# Fitting two helices against YfaZ

A tyrosine on one of the strands of YfaZ, a protein from Candidatus Tenderia electrophaga, stands out at this binding site. Its ring offers a surface to pack against, and its hydroxyl can hydrogen-bond. Around it lie leucine-rich strands and acidic loops, faced by the two helices of a 90-residue minibinder.

The target sequence: MAMKLRASVAALLCVFVAEAGARELDLSLSNDTALLRYATPISYSGSGHTDADFGFMYTESNNMMILGGIEMMGEAGSSAPGLHFGVGIKGYGVSLDSGDDVGSVALGAKAWFVPPKQERLGLVGQFYFGPDVTTFGDAEKFWDFSVRSEYEVLPEAAIYVGYRNVRAKLSRGRNVDLDKGWHLGLRMSF

The starting binder: HKYRKEKLKKLLKQAQQNFNKIISVQIEFIELYIEKKKAKKSKDEDSEEKEKELKKKMKELFKKLKVAFKNFFKAVLELAELEEEIEENN

The two are predicted to dock like this:
Amino acid sequence: MAMKLRASVAALLCVFVAEAGARELDLSLSNDTALLRYATPISYSGSGHTDADFGFMYTESNNMMILGGIEMMGEAGSSAPGLHFGVGIKGYGVSLDSGDDVGSVALGAKAWFVPPKQERLGLVGQFYFGPDVTTFGDAEKFWDFSVRSEYEVLPEAAIYVGYRNVRAKLSRGRNVDLDKGWHLGLRMSF
Amino acid sequence: HKYRKEKLKKLLKQAQQNFNKIISVQIEFIELYIEKKKAKKSKDEDSEEKEKELKKKMKELFKKLKVAFKNFFKAVLELAELEEEIEENN
């Protein structure tokens, strides 16, 4: 049973990684939180593209989150060279060490700016929000916020530092932060 | 130069090994998470003790993930340094 499941999950991840032409893998670490994220384009249209986004977050305090969604990305235009915008929808599933479980469907946006004369530098911000009506289980609201600064160290690899806040407002009182603080990471494109 | 070629091979191997470790730890996290949820739901005689053991294993995996991530990050930075050195000599 466990060996079969492990082999099946590994095979799925390998196939997913192998089939996408321009793929992105994102690894980040904060003091007590790790996030692995994978994104791949699933369609192209006009001046933009649509990405599928998957991620897994783990904390030292035994919280776990999965996320999955789609994000439409496009360029802002010639009046703002280097600026890209995205809008999307993401589903989140959270298992807290306390025994609370959270599900949420969030809408959000992403901005990515590469200054024209600083081509190795990138500034990225994103915000996804799940209101009460689309947040289920033991929480009433959910959000996933981050900003970061990236620097290209290799043609297809960038390191980054940023701030991330992933929070669930529990129905029975307190906010729970799965991540709140700065982090260091690595983004690779294939 | 022979030295740079051997250093490049070594760094690429280090990066690949730590990347594979990161992925392996990710897969194991998923397996342990599923087993933890099963233990929590089962209400079996020893389900509470099993859940505690699984939580401990996940904490140990998190420490391994941090080490693998740090080693991978270091290898990538050393590869970037070597790439810059090669460009200066060409």

Every structure and binding change here comes from a computational model judging predicted interfaces, and none is measured. Each round mutates the working design, the best binder so far, and is compared with it.

## The hydrophobic strands and the polar rim

Suppose we introduce K59E and F73M: what happens to predicted binding? It stays put, and we keep the starting binder. On helix 2, Met73 covers target Ile159 and Leu184 as the phenylalanine did, and adds Gly185, so a flexible hydrophobic chain seems an adequate substitute. Binder position 59 only grazes target Glu60 and Asn62 with either charge.

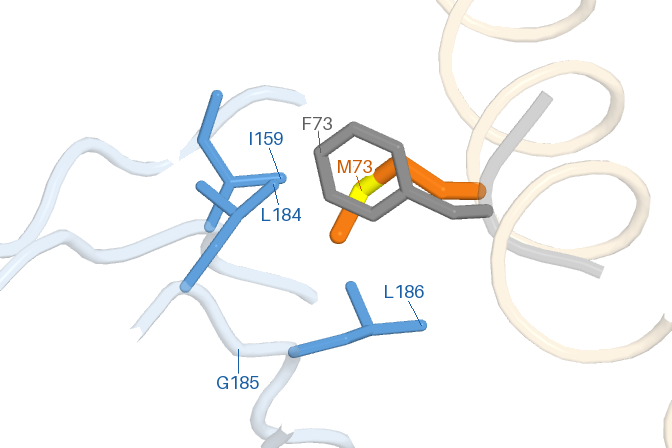
F73M beside target Ile159, Leu184, Gly185 and Leu186, with the old side chain gray, the new one orange and target residues blue. These views use one predicted model apiece and draw its polar contacts as dashes; a bond that most other predictions lack is treated as absent in the text.

Is predicted binding lower or higher after I27A and Y33E? Higher, and both helix 1 mutations enter the working design. Binder Tyr33 rested against target Met64 and Ser95. Glutamate keeps the methionine contact and hydrogen-bonds to the serine, a plausible gain at this polar edge. Binder Ala27 brushes target Arg6, Val9 and Ala10, while binder Phe73 trades Ile159 and Leu184 for target Leu27. Neither mutation can claim sole credit.

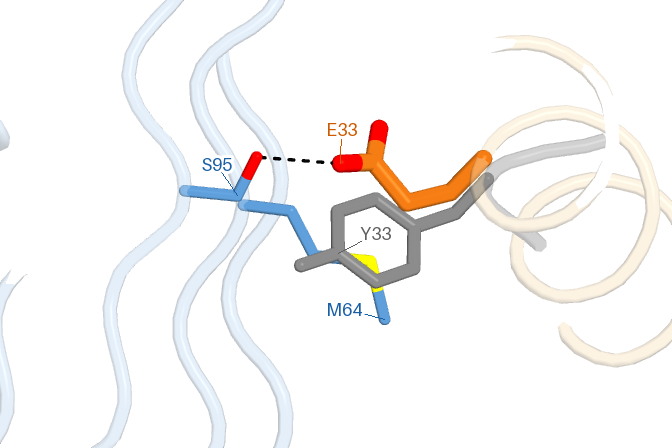
Y33E with target Met64 and Ser95.

Do Q26N, F73L and A80N make a stronger binder, a weaker one, or no change? A much weaker one, by prediction, so they are dropped. Binder Asn26, a carbon shorter than glutamine, keeps target Leu36 and Phe56 but loses Tyr58. Binder Leu73 gives up target Leu27, Gly185 and Leu186 for Leu184 alone. Binder Asn80 brings a polar amide to target Val153 and loses Leu154. Thinner packing at all three sites may add up.

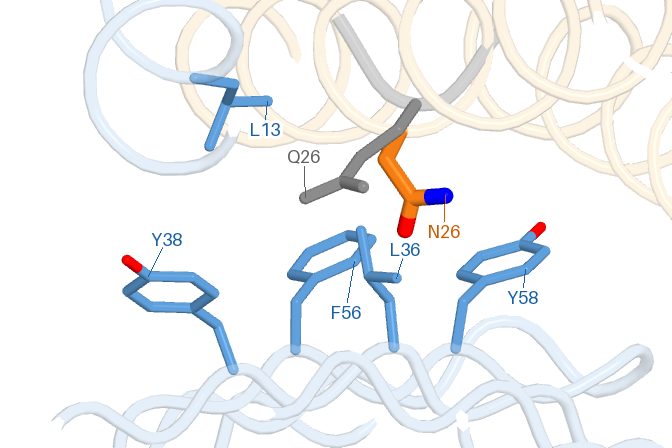
Q26N among target Leu36, Tyr38, Phe56 and Tyr58.

What happens to modelled binding with A27G and E28Q? It holds steady, and the working design stands. Binder Gly27 loses alanine's light contacts, and Gln28 loses glutamate's salt bridge to target Arg6. That bridge appears dispensable, although new contacts from binder residues 15, 16 and 19 could be compensating.

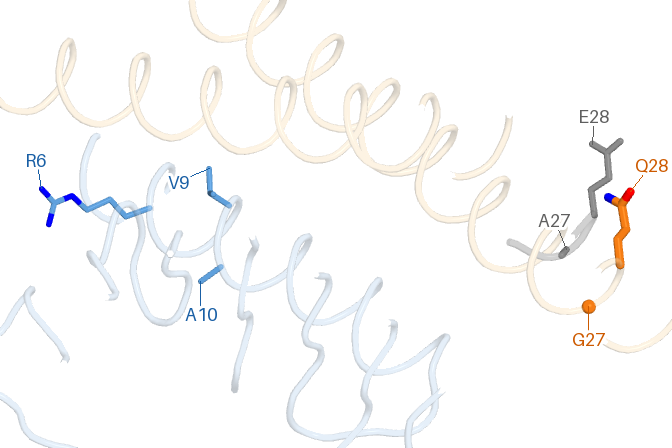
A27G and E28Q near target Arg6, Val9 and Ala10.

## Helix 2 across the loops and strands

Do E35K and F62V lower or raise predicted binding? Neither, and they are not kept. Binder Phe62 spans target Asp32, Thr33 and Ala34 on one side and Tyr58, Thr59 and Glu60 on the other. Valine holds only the second group, which suggests that a smaller hydrophobic residue can suffice. Binder position 35 has no steady contact before or after.

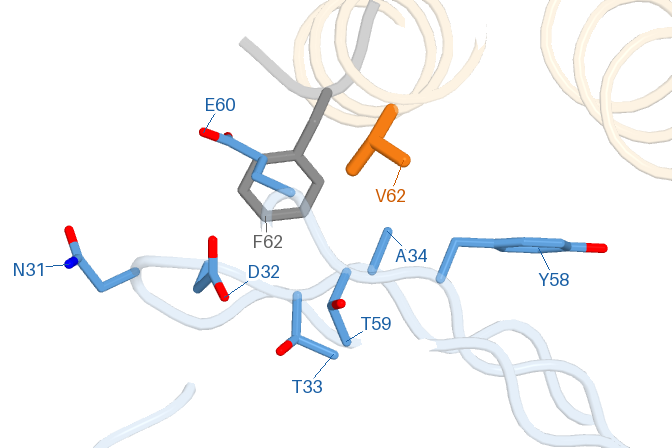
F62V between target Asp32 to Ala34 and Tyr58 to Glu60.

Where do E35L and F72Y belong: stronger, weaker or unchanged? Weaker in the model, so both are discarded. Binder Leu35 stays clear of the target, and Tyr72 meets the same target Leu27, Leu186 and Met188 as phenylalanine. The contacts alone don't explain the loss, but a hydroxyl may be costly among side chains that offer it no good partner.

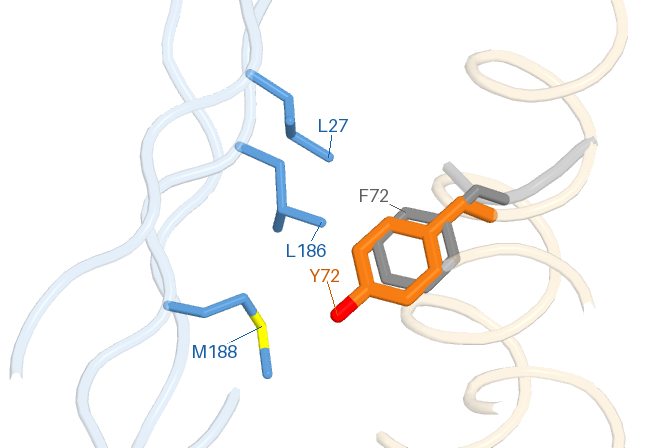
F72Y against target Leu27, Leu186 and Met188.

If we introduce I34F and K66Q, what does predicted binding do? It stays where it was, as does the working design. Binder Phe34 loses isoleucine's contact with target Leu5. Gln66, like lysine, lies against target Leu29 and hydrogen-bonds to the Asn31 backbone, neither of which requires a positive charge.

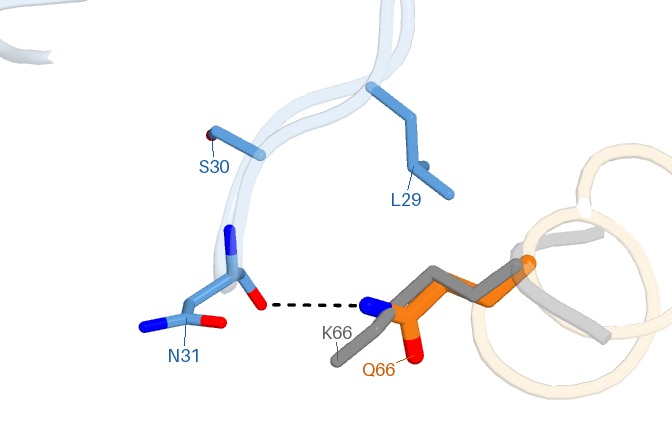
K66Q beside target Leu29, Ser30 and Asn31.

Is computed binding lower or higher with E28L, I30M and F72Y? Lower, and the set is rejected. Binder Leu28 still touches target Arg6 but cannot form a salt bridge. Binder Met30 leaves target Val9 for Phe56 and Met64. Tyr72 keeps target Leu186 and Met188 but loses Leu27. Since losing the Arg6 bridge was tolerated earlier, suspicion returns to the tyrosine.

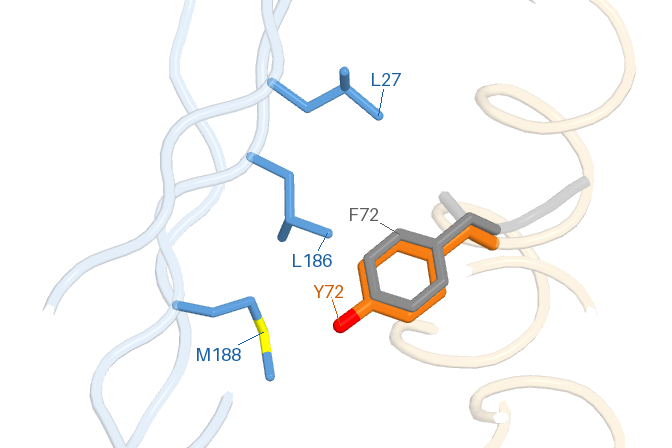
F72Y with target Leu27, Leu186 and Met188.

Should E31W, K55R and F62W be filed as stronger, weaker or no change? Weaker, according to the prediction, and none is retained. Binder Trp31 loses glutamate's contact with target Leu5. Arg55 preserves the salt bridge to target Asp97 but drops hydrogen bonds involving Asn62 and the Asp97 backbone. Trp62 keeps most of phenylalanine's neighbours, losing target Thr59. The larger side chains apparently buy little, though the blame can't be divided.

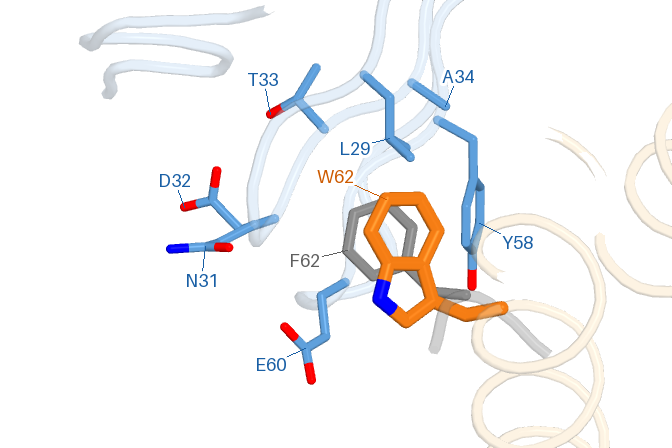
F62W among target Asp32, Thr33, Ala34, Tyr58 and Glu60.

## Helix 1 and its neighbours

What becomes of predicted binding after F19N, E31V and E35M? It falls sharply, so we leave them behind. Binder Phe19 sat against target Leu25, which the small, polar asparagine hardly reaches. Binder Val31 adds target Arg6 and Val9 to its Leu5 contact, and Met35 finds Ala2. These gains seem poor compensation, especially as binder Gln26 also loses target Tyr58 and binder Lys37 and Lys66 lose hydrogen bonds.

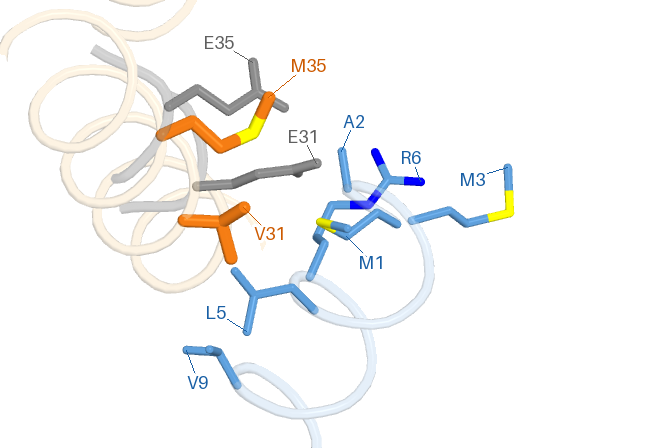
E31V and E35M near target Ala2, Leu5, Arg6 and Val9.

Do K36R and F72Y send modelled binding lower or higher? Lower, so the working design stays. Binder Arg36 skims target Asn62, as lysine did, along with Ser95 to Asp97. Tyr72 keeps target Leu27, Leu186 and Met188. F72Y has now accompanied a decline with three different sets of partners, which points to its hydroxyl as unwelcome in this greasy spot.

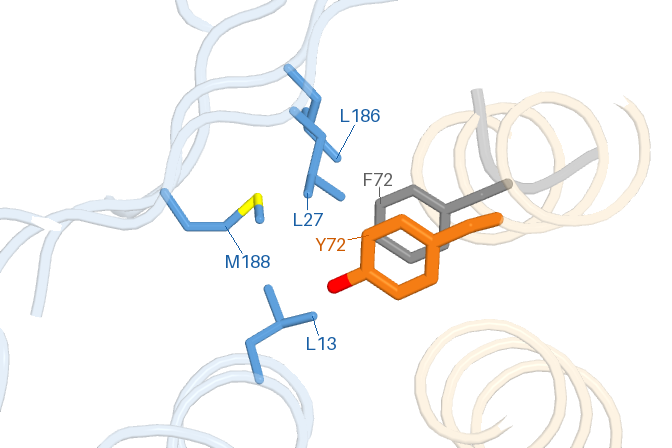
F72Y near target Leu13, Leu27, Leu186 and Met188.

## The middle and far end of helix 2

Are F62D and E83A a case of stronger, weaker or unchanged binding? Far weaker in the prediction, and they are dropped. The model finds no reliable placement for the binder, so the new contacts are unknown. Binder Asp62 would replace a hydrophobic ring with a negative charge near target Asp32 and Glu60, a likely problem. Ala83 also removes the side chain that touched target Leu154.

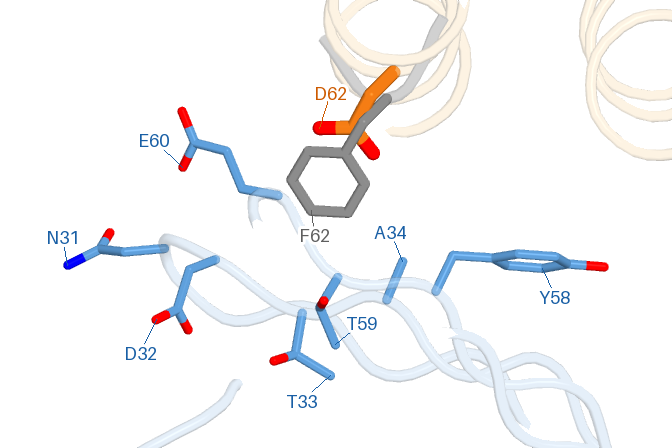
F62D laid onto the earlier design's pose, with target Asp32, Thr33, Tyr58 and Glu60.

Suppose F69I and E83Y go in: how does predicted binding respond? It increases, and both join the working design. Binder Phe69 touched target Leu27, Ser28, Leu29 and Ala34, whereas isoleucine keeps only Leu29. Tyr83 meets target Leu154 as glutamate did, and a ring may suit that leucine better than a carboxylate. Binder Phe72 gains target Leu25, while binder Leu77 loses Ile159. The contacts don't settle which mutation helps.

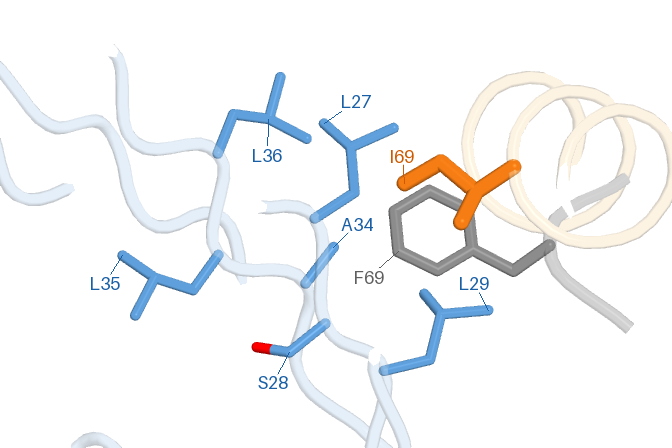
F69I beside target Leu27, Ser28, Leu29 and Ala34.

## Along both helices

Is predicted binding lower or higher after R4Y and N20H? Essentially the same, and neither is kept. These helix 1 positions make no steady target contact with the old or new side chains, which probably explains their tolerance. Binder Ile22 loses target Leu36 at no evident cost.

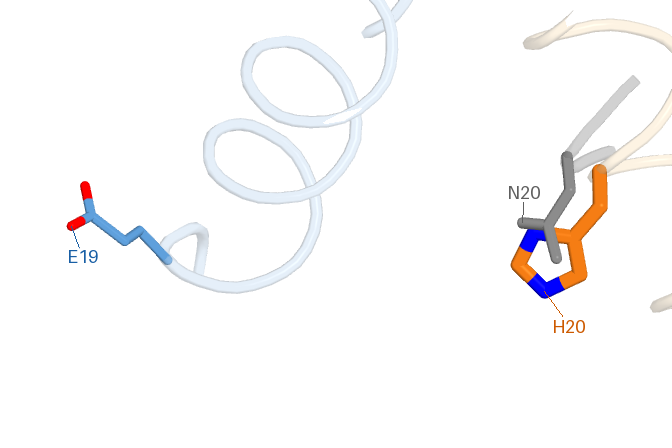
N20H with target Glu19.

Which bin takes F19L, Q26A and V76F: stronger, weaker or no change? Weaker, as computed, so they are set aside. Binder Leu19 keeps target Leu25. Ala26 retains only target Phe56, losing Leu36 and glutamine's hydrogen bonds to Tyr38 and Tyr58. Binder Phe76 extends from target Leu186 to Val153, Leu154, Ala157 and Ile159, and the whole binder shifts. The lost hydrogen bonds or the added bulk could each be responsible.

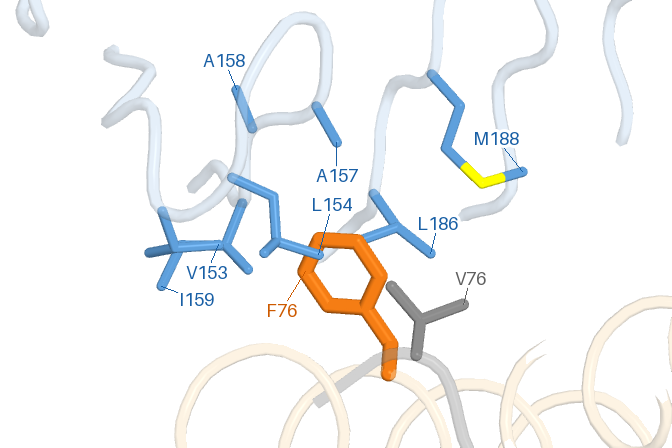
V76F among target Val153, Leu154, Ala157, Ile159 and Leu186.

What happens to modelled binding with N20D, F29L and F73Y? It increases, and all three are carried forward. Binder Tyr73 keeps target Leu27, Gly185 and Leu186, adds Leu29 and Leu184, and hydrogen-bonds to the Leu27 backbone. Unlike at position 72, the tyrosine finds a polar partner, which may explain part of the gain. Binder Leu29 adds target Phe56 to its Tyr58 contact, while Asp20 makes no steady contact. Binder Lys66 trades its Asn31 hydrogen bond for a salt bridge with target Glu60.

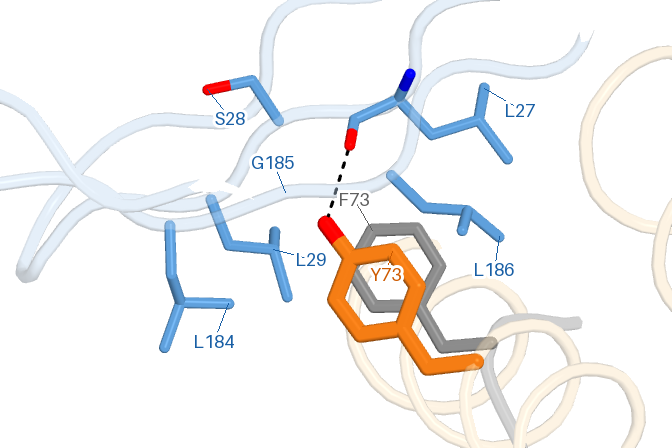
F73Y with target Leu27, Leu29, Leu184, Gly185 and Leu186.

Do F62R and Y83F leave predicted binding lower or higher? Much lower, with no trustworthy pose to inspect, and both are rejected. Y83F only removes a hydroxyl from the ring beside target Leu154 and Pro155, so binder Arg62 is the likelier cause. Despite the acidic target residues nearby, this position seems to tolerate neither charge, though both charged variants came with a mutation at 83.

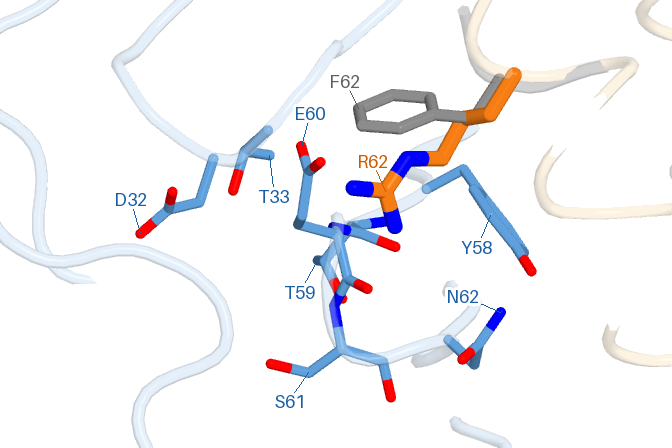
F62R laid onto the earlier design's pose, with target Asp32, Thr33, Tyr58 and Glu60.

## The whole interface

The best design carries N20D, I27A, F29L, Y33E, F69I, F73Y and E83Y. It is predicted to bind far better than the start, with a confidently modelled interface.

Its sequence: HKYRKEKLKKLLKQAQQNFDKIISVQAELIELEIEKKKAKKSKDEDSEEKEKELKKKMKELFKKLKVAIKNFYKAVLELAELYEEIEENN

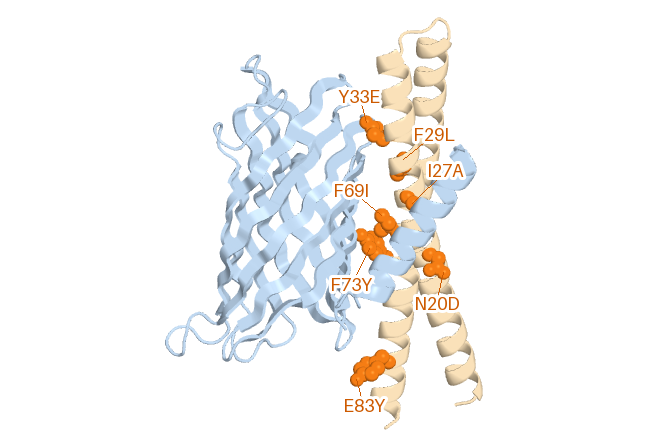
The final complex, target pale blue and binder pale orange, with side chains that differ from the start as orange spheres.

The predictions favor a hydrophobic face laid across the YfaZ strands: binder Phe19 on target Leu25, Leu29 on target Phe56 and Tyr58, Ile69 on target Leu29, and Phe72 on target Leu27, Leu186 and Met188. Binder Ala80 and Tyr83 cover the patch around target Leu154. Binder position 62 does best with a moderately sized hydrophobic side chain, phenylalanine or valine.

Polar groups are favored where they have partners: binder Gln26 with target Tyr38, Tyr73 with the target Leu27 backbone, and Glu33 with target Ser95. At the rim, binder Lys37, Lys55 and Lys66 pair with target Asp101, Asp97 and Glu60, though glutamine at 66 was tolerated.

Although no mutation was tested alone, the predictions argue against a charge at binder position 62, a hydroxyl at 72, a shorter side chain at 26, and small polar residues at 19 or 80.